Engineer: A tyrosine stands out among the leucines and charged side chains on one helical face of our target, a DUF86 domain-containing protein from Gammaproteobacteria.

The target sequence is: MKYHETAGLQLYLTEATKHKQDYCQQLDELRAELAQGELRRRDYLAIERLLQILTELSIGLAKHCLKKCQQQAAADAYQTFAQLHLHGLITADELVQWRQIIGMRNGLVHDYLNIDINIVRSIVAQGRYHVLAAFCDKAIEFLRR

The starting minibinder is: SLPVSEEEINALVEDPEALQEFWEELLDGFTSADEVREALEEVIEISGEKVMFMMGGQLYELLDDIKEAKSFEEAKQAVLDRFREIVAERRQ

This is the structural model for those sequences.
């Protein structure tokens, strides 16, 4: 085996799988509640946290995927996904989505209190967070090969 | 055991710059790679969920680097290098 799966990587993948499933289930429950009526402000704060967590998990998994592909890290989160596209792990359309996701994440880091609640509501109502979960699943599957 | 509470560890992992400063001070008190490894394992055990999310798996990679280190100085340098990367990525 040319790629060494270490104890640290195996633990990371196990925990990533477990938490991705848990956070997606929480978002699915909040989506169902939103379909029945207005959510409370605290629910929107929970949604923001869950989306942030899934985004950071996706970026971390992407970095591991890129290290498997080429051994060299990219300069930043967006470049990580751009280089994964060059390796064929994600499509050009997916990369456009990741540019938007990373842009939103960078805004959260710097402009934490300026998140438009209507954007958060739309992400949950439309199930757009599943883009994050789908990538996590793809990345975990790729890393276990 | 670490010189701070579990609640303090959970707070530190959400602030990579504060965690970096904590590690720099902690390393001054160590003399062996085993001490570095044991301390990192304790942080991961206490805050594994937050470590995974806030640092993108960087501490899991650091754990592997420390386990492969052949001396305390290699383990210490691995920690310093990794936190420089973690903090730099948060600024981008």
């Amino acid at each position: 085996m040319k790629y060494h799966e270490t104890a640290g990587l195996q633990l990371y993948l196990t925990e990533a799988t477990k938490h991705k499933q848990d956070y997606c289930q929480q978002l699915d429950e909040l989506r169902a509640e939103l379909a029945q009526g207005e959510l409370r402000r605290r629910d929107y704060l929970a949604i923001e946290r869950l989306l942030q967590i899934l985004t950071e998990l996706s970026i971390g998994l992407a970095k591991h995927c890129l290290k498997k592909c080429q051994q060299q890290a990219a300069a930043d989160a967006y470049q990580t996904f751009a280089q994964l596209h060059l390796h064929g792990l994600i499509t050009a359309d997916e990369l456009v989505q990741w540019r938007q996701i990373i842009g939103m994440r960078n805004g959260l880091v710097h402009d934490y209190l300026n998140i438009d609640i209507n954007i958060v509501r739309s992400i949950v109502a439309q199930g757009r967070y599943h883009v994050l979960a789908a990538f996590c699943d793809k990345a975990i599957e790729f890393l276990r090969r | 055991s670490l010189p701070v509470s579990e609640e303090e560890i959970n707070a530190l992992v959400e602030d990579p710059e504060a965690l970096q400063e904590f590690w720099e001070e902690l390393l001054d008190g160590f003399t062996s790679a085993d001490e570095v490894r044991e301390a990192l394992e304790e942080v991961i055990e206490i805050s594994g969920e937050k470590v995974m999310f806030m640092m993108g798996g960087q501490l899991y990679e650091l754990l592997d680097d420390i386990k492969e280190a052949k001396s305390f100085e290699e383990a210490k340098q691995a920690v310093l290098d990794r936190f420089r990367e973690i903090v730099a990525e948060r600024r981008q």

Analyst: Every structure and outcome here is computed rather than measured, with binding judged from a model's assessment of the interface.

Engineer: What does E89K do in the binder's fifth helix?

Analyst: The starting design, our reference, has no reliable docked position, so Glu89 has no assignable partner. The variant comes out behind in the prediction. It cannot be placed either, leaving the loss unexplained.

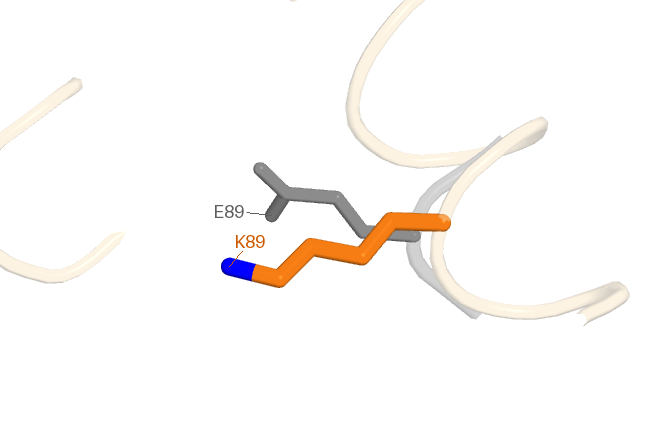
E89K, with the old binder overlaid on the new pose: old side chain gray, new orange, and target residues blue, though none is near enough to appear here. Here and below, any dashes link polar atoms that lie close in one sampled model; the text follows the consensus of the predictions, so the two can differ.

Engineer: And G56F, in a binder loop?

Analyst: Gly56 likewise has no known contacts. The substitution is predicted to impair binding. Docking stays uncertain, though the loop may need glycine's flexibility.

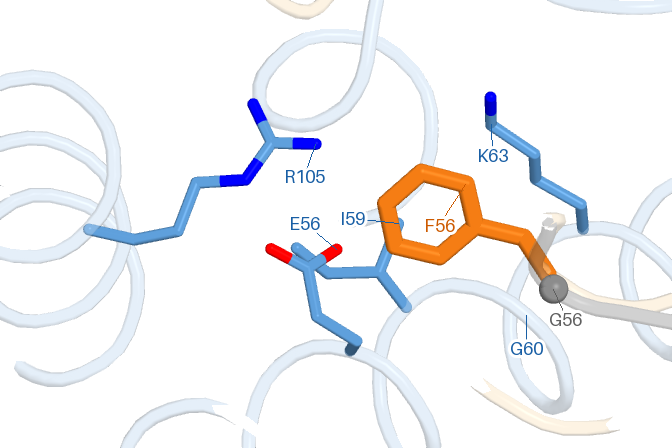
G56F, with target Glu56, Ile59, Gly60, Lys63 and Arg105.

Engineer: What about M52W, in the binder's third helix?

Analyst: Met52 has no defined partners. This variant is less likely to bind, by the model. It remains unplaced, so excess bulk is only a guess.

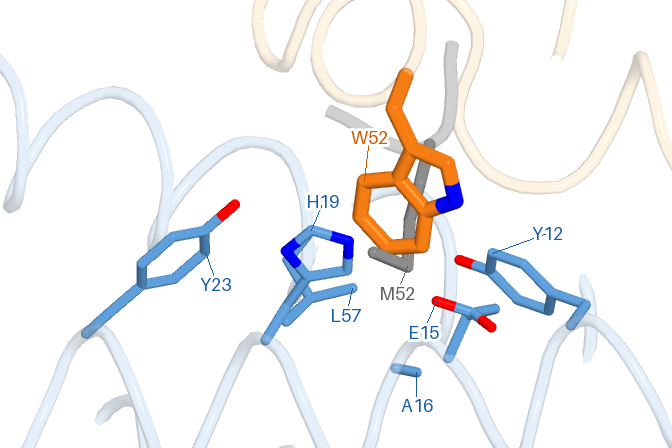
M52W, with target Tyr12, Glu15, His19 and Tyr23.

Engineer: And M52L, at the same position?

Analyst: Replacing that methionine with leucine is predicted to improve binding, and this becomes the reference. The binder now docks, with Leu52 against target Tyr12, Glu15 and His19. A shorter side chain may fit more easily beside that helix.

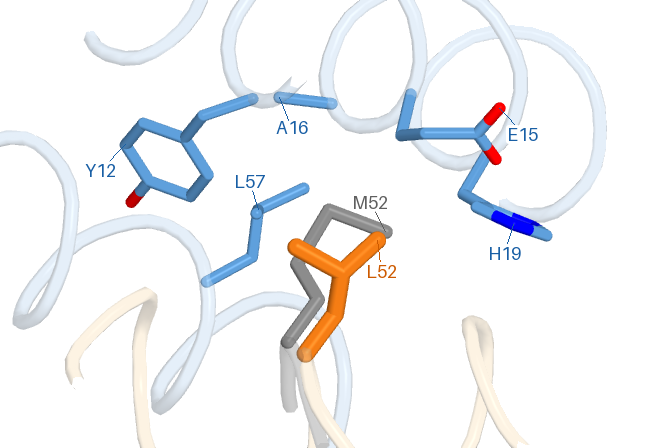
M52L, with target Tyr12, Glu15, Ala16 and His19.

Engineer: How does F53Y+R82K fare?

Analyst: Binder Phe53, in helix three, rests against target Gln52, Ile53 and Glu56. Binder Arg82, in helix five, lies near the similarly charged target Lys67. The pair comes out far ahead in the prediction and is kept. Tyr53 contacts target Arg49 and Ile53 and hydrogen-bonds to the arginine. Lys82 retains the charge conflict, and binder Asp64 loses a hydrogen bond to target Thr6. The new hydroxyl may help, but neither substitution is assessed alone.

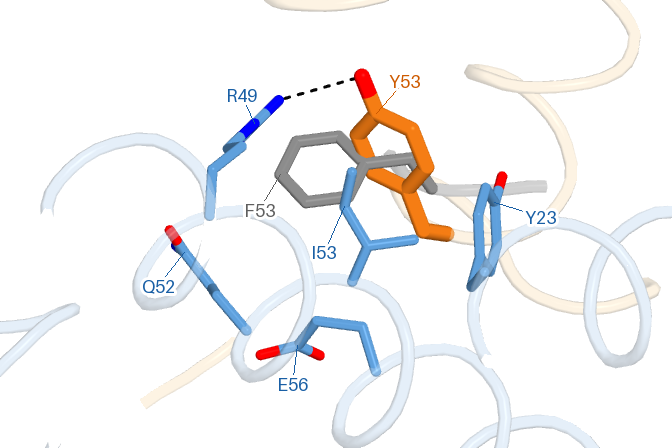
F53Y, with target Arg49, Gln52, Ile53 and Glu56.

Engineer: What about I44L, in helix three?

Analyst: Binder Ile44 has no consistent contact with the target. The change is predicted to stabilize the complex and joins the reference. Leu44 has none either, so contacts do not explain the gain.

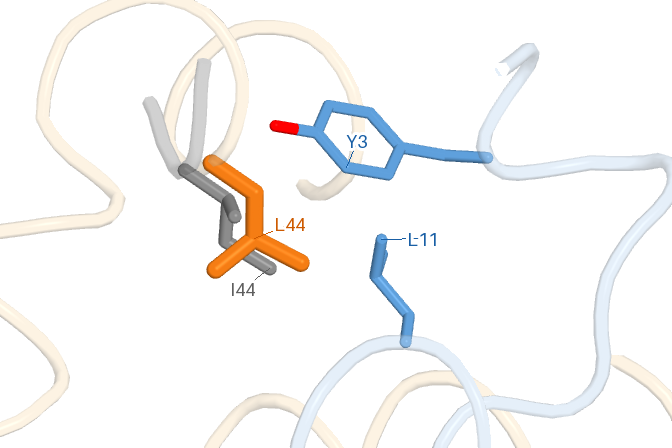
I44L, with target Tyr3 and Leu11.

Engineer: And E49L, further along that helix?

Analyst: Binder Glu49 lies against target His19 and Tyr23, hydrogen-bonding to the tyrosine. The variant is far less likely to bind, by the model. Leucine touches both rings but cannot accept that bond, which probably matters. Binder Glu61 also loses its hydrogen bond to target His64.

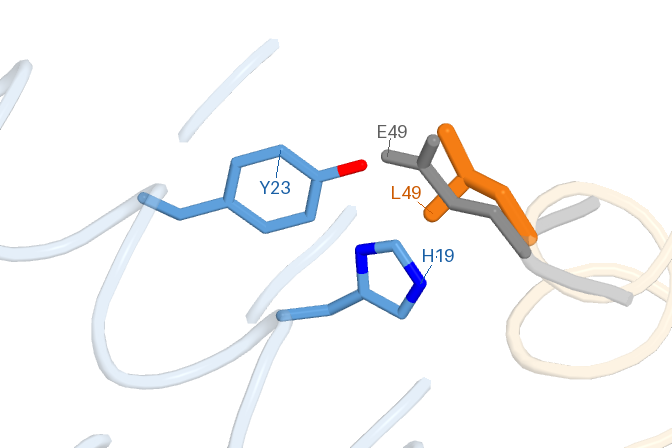
E49L, with target His19 and Tyr23.

Engineer: What happens with L52S?

Analyst: Binder Leu52 sits against target Tyr12, Glu15 and His19. The variant comes out about level in the prediction, so leucine stays. Serine only grazes target Tyr12, His19 and Leu57, while binder Tyr53 gains contact with that leucine. Binder Asp64 loses a hydrogen bond to the target's Leu9 backbone, and binder Glu89 its salt bridge to target Lys63. Avoiding bulk at position 52 may matter more than leucine's packing.

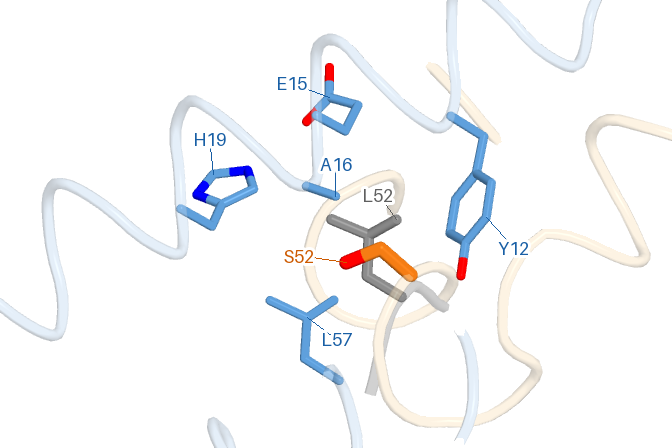
L52S, with target Tyr12, Glu15, His19 and Leu57.

Engineer: And E49T?

Analyst: This replaces the binder glutamate spanning target His19 and Tyr23. It is predicted to impair binding greatly. Threonine touches and hydrogen-bonds to His19 but misses Tyr23, and binder Glu89 loses its salt bridge. Polarity without reach seems insufficient.

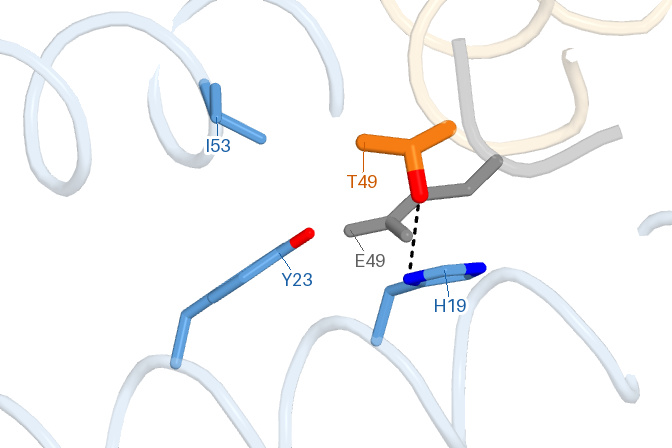
E49T, with target His19, Tyr23 and Ile53.

Engineer: What about E49N+E89A?

Analyst: Binder Glu49 bonds to target Tyr23, and binder Glu89 pairs with target Lys63. The variant comes out behind in the prediction. Asn49 touches only His19, and Ala89 has no lasting partner. Either loss could be responsible.

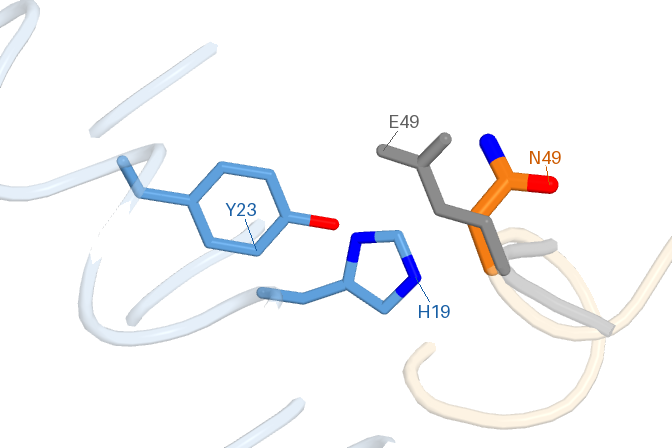
E49N, with target His19 and Tyr23.

Engineer: How about E41F, in helix three?

Analyst: Binder Glu41 has no persistent target contact in this reference. The substitution is predicted to destabilize the complex severely. The binder no longer docks reliably, which no lost contact at this position explains.

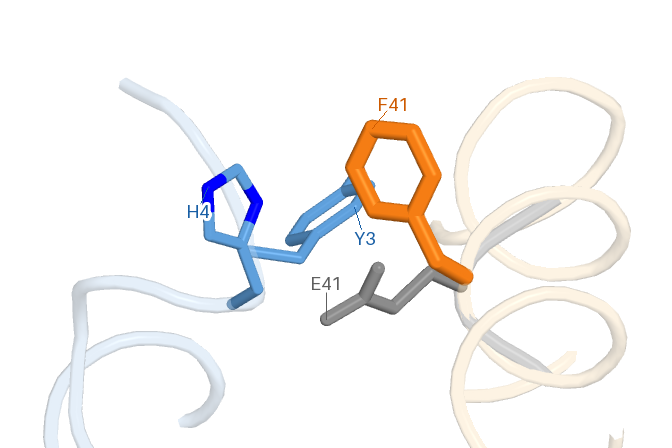
E41F overlaid on the earlier design's pose, with target Tyr3 and His4.

Engineer: And E61W, in helix four?

Analyst: Binder Glu61 touches and hydrogen-bonds to target His64 and forms a salt bridge with target Lys67. The variant is more likely to bind, by the model, and becomes the reference. Trp61 keeps only the His64 packing. However, the binder's Gly56 backbone now bonds to His64, and binder Tyr60 and Leu63 meet target Glu15 and Gly8, respectively. Closer seating may outweigh the lost polar contacts, which include the bond from binder Tyr53 to target Arg49.

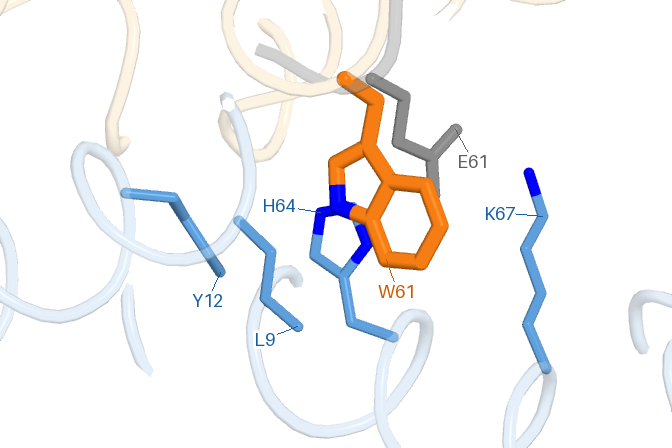
E61W, with target Leu9, Tyr12, His64 and Lys67.

Engineer: What does E45P+Y53W do?

Analyst: In helix three, binder Glu45 brushes target Tyr3, and binder Tyr53 rests on target Ile53. The pair comes out far behind in the prediction. The binder shifts, with Pro45 making no regular contact. Trp53 spreads across target Tyr12, Glu15, Ala16, His19, Glu56 and Leu57 and hydrogen-bonds to Tyr23, while binder Leu52 loses its packing. Tryptophan may displace its neighbor, or proline may distort the helix.

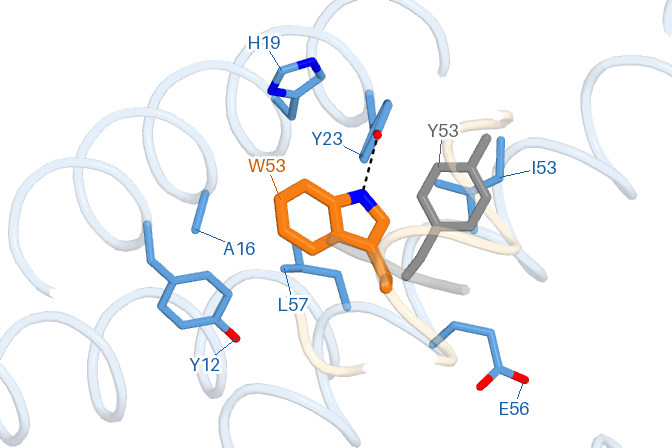
Y53W, with target Tyr12, His19, Tyr23, Ile53 and Leu57.

Engineer: And Y60R, in helix four?

Analyst: Binder Tyr60 lies across target Leu11, Tyr12 and Glu15. The change is predicted to impair binding severely. No dependable pose remains, suggesting that this patch suits an aromatic ring better than a flexible, charged chain.

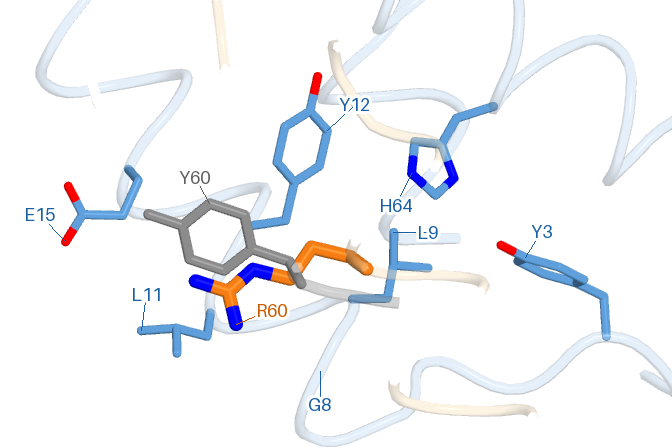
Y60R, with target Leu11, Tyr12 and Glu15.

Engineer: What about E41M+W61T?

Analyst: In the current reference, binder Glu41 touches target Tyr3 and His4 and bonds to the His4 backbone, while binder Trp61 leans on target His64. The pair is predicted to stabilize the complex, and both are kept. Met41 has no settled contact, but Thr61 meets target Leu9 and His64. New hydrogen bonds link the binder's Gly56 backbone to target Tyr12, and binder Gln92 to the target's Ala75 backbone. The smaller threonine may allow a snugger fit, though the credit cannot be divided.

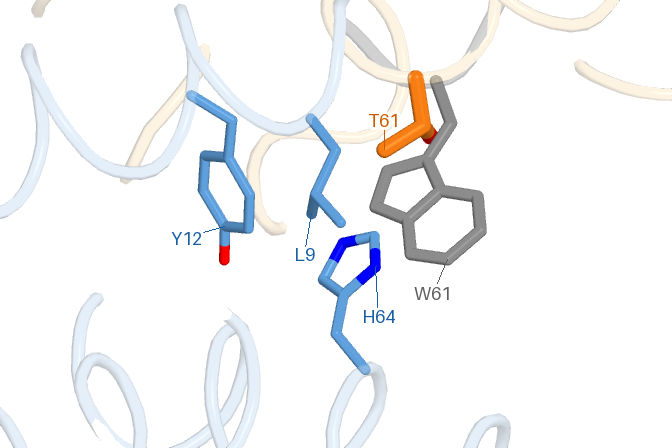
W61T, with target Leu9, Tyr12 and His64.

Engineer: How does E85Y fare, in helix five?

Analyst: Binder Glu85 forms a salt bridge with target Lys67. The variant is much less likely to bind, by the model. Docking becomes uncertain, plausibly because neutral tyrosine cannot replace the charge pair.

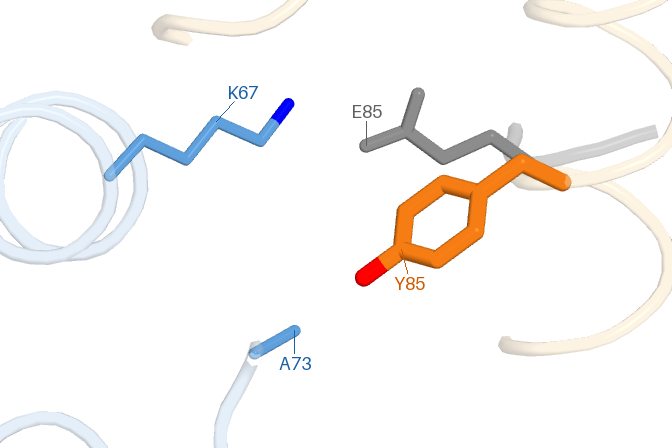
E85Y overlaid on the earlier design's pose, with target Lys67 and Ala73.

Engineer: And R37H+Y53R?

Analyst: In helix three, binder Arg37 has no regular target partner, while binder Tyr53 touches target Ile53. The pair is predicted to destabilize the complex greatly. The binder cannot be placed with confidence. Arginine may be unwelcome beside target Ile53 and the positive Arg49, but His37 could also contribute.

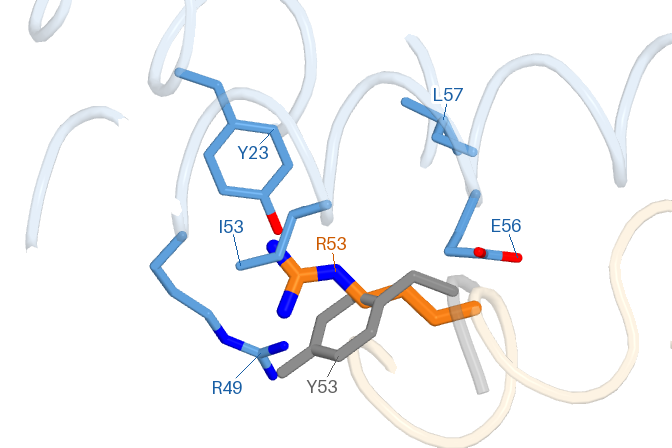
Y53R overlaid on the earlier design's pose, with target Arg49, Ile53 and Glu56.

Engineer: What happens with K67A+E85S?

Analyst: The binder's own Lys67, in helix four, just grazes target Glu5, while binder Glu85 pairs with the target's Lys67. The variant comes out far behind in the prediction and has no reliable pose. Losing the salt bridge would fit the E85Y result, although K67A may share the blame.

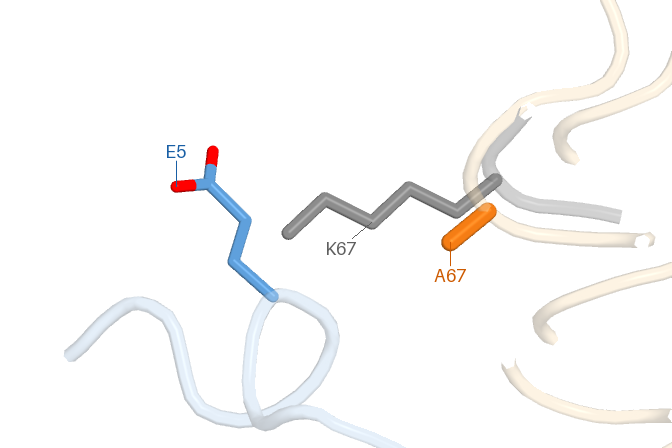
K67A overlaid on the earlier design's pose, with target Glu5.

Engineer: Which design is best overall?

Analyst: The one carrying E41M+I44L+M52L+F53Y+E61T+R82K. It is far more likely to bind than the start, by the model, and its interface is confidently predicted.

Its sequence is: SLPVSEEEINALVEDPEALQEFWEELLDGFTSADEVREALMEVLEISGEKVLYMMGGQLYTLLDDIKEAKSFEEAKQAVLDKFREIVAERRQ

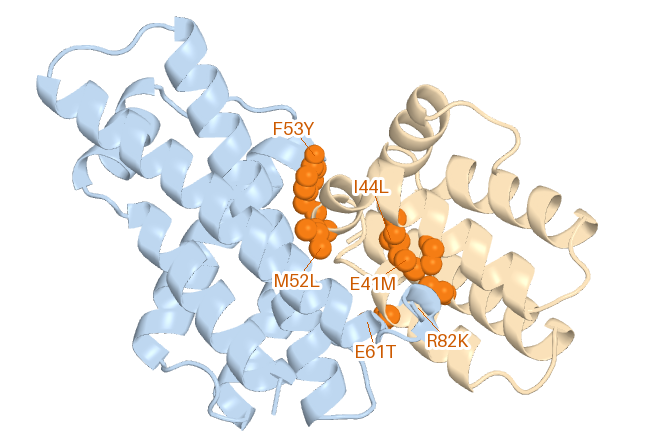
The whole final complex, with the target pale blue, the binder pale orange and the side chains that differ from the start as orange spheres.

Engineer: So what does this target want from a binder?

Analyst: In the binder's third helix, the predictions favor glutamate at 49, long enough to hydrogen-bond to target Tyr23. They favor a modest side chain at 52, where leucine and serine fare alike, and keep tyrosine at 53 against target Ile53. In the following loop, Gly56 offers its backbone to target Tyr12 and His64.

In helix four, they favor an aromatic ring at 60 across target Leu11, Tyr12 and Glu15, and an uncharged residue at 61 against target His64. Binder Asp64 bonds to the target backbone at Gly8 and Leu9, though no variant replaces it. In helix five, acids at 85 and 89 meet target Lys67 and Lys63, with stronger evidence for 85.

The predictions disfavor large aromatics at binder positions 41, 52 and 56, shorter or nonpolar residues at 49, arginine at 60, and loss of the acid at 85. Proline at 45 and tryptophan or arginine at 53 also look risky, though each appears only alongside another substitution.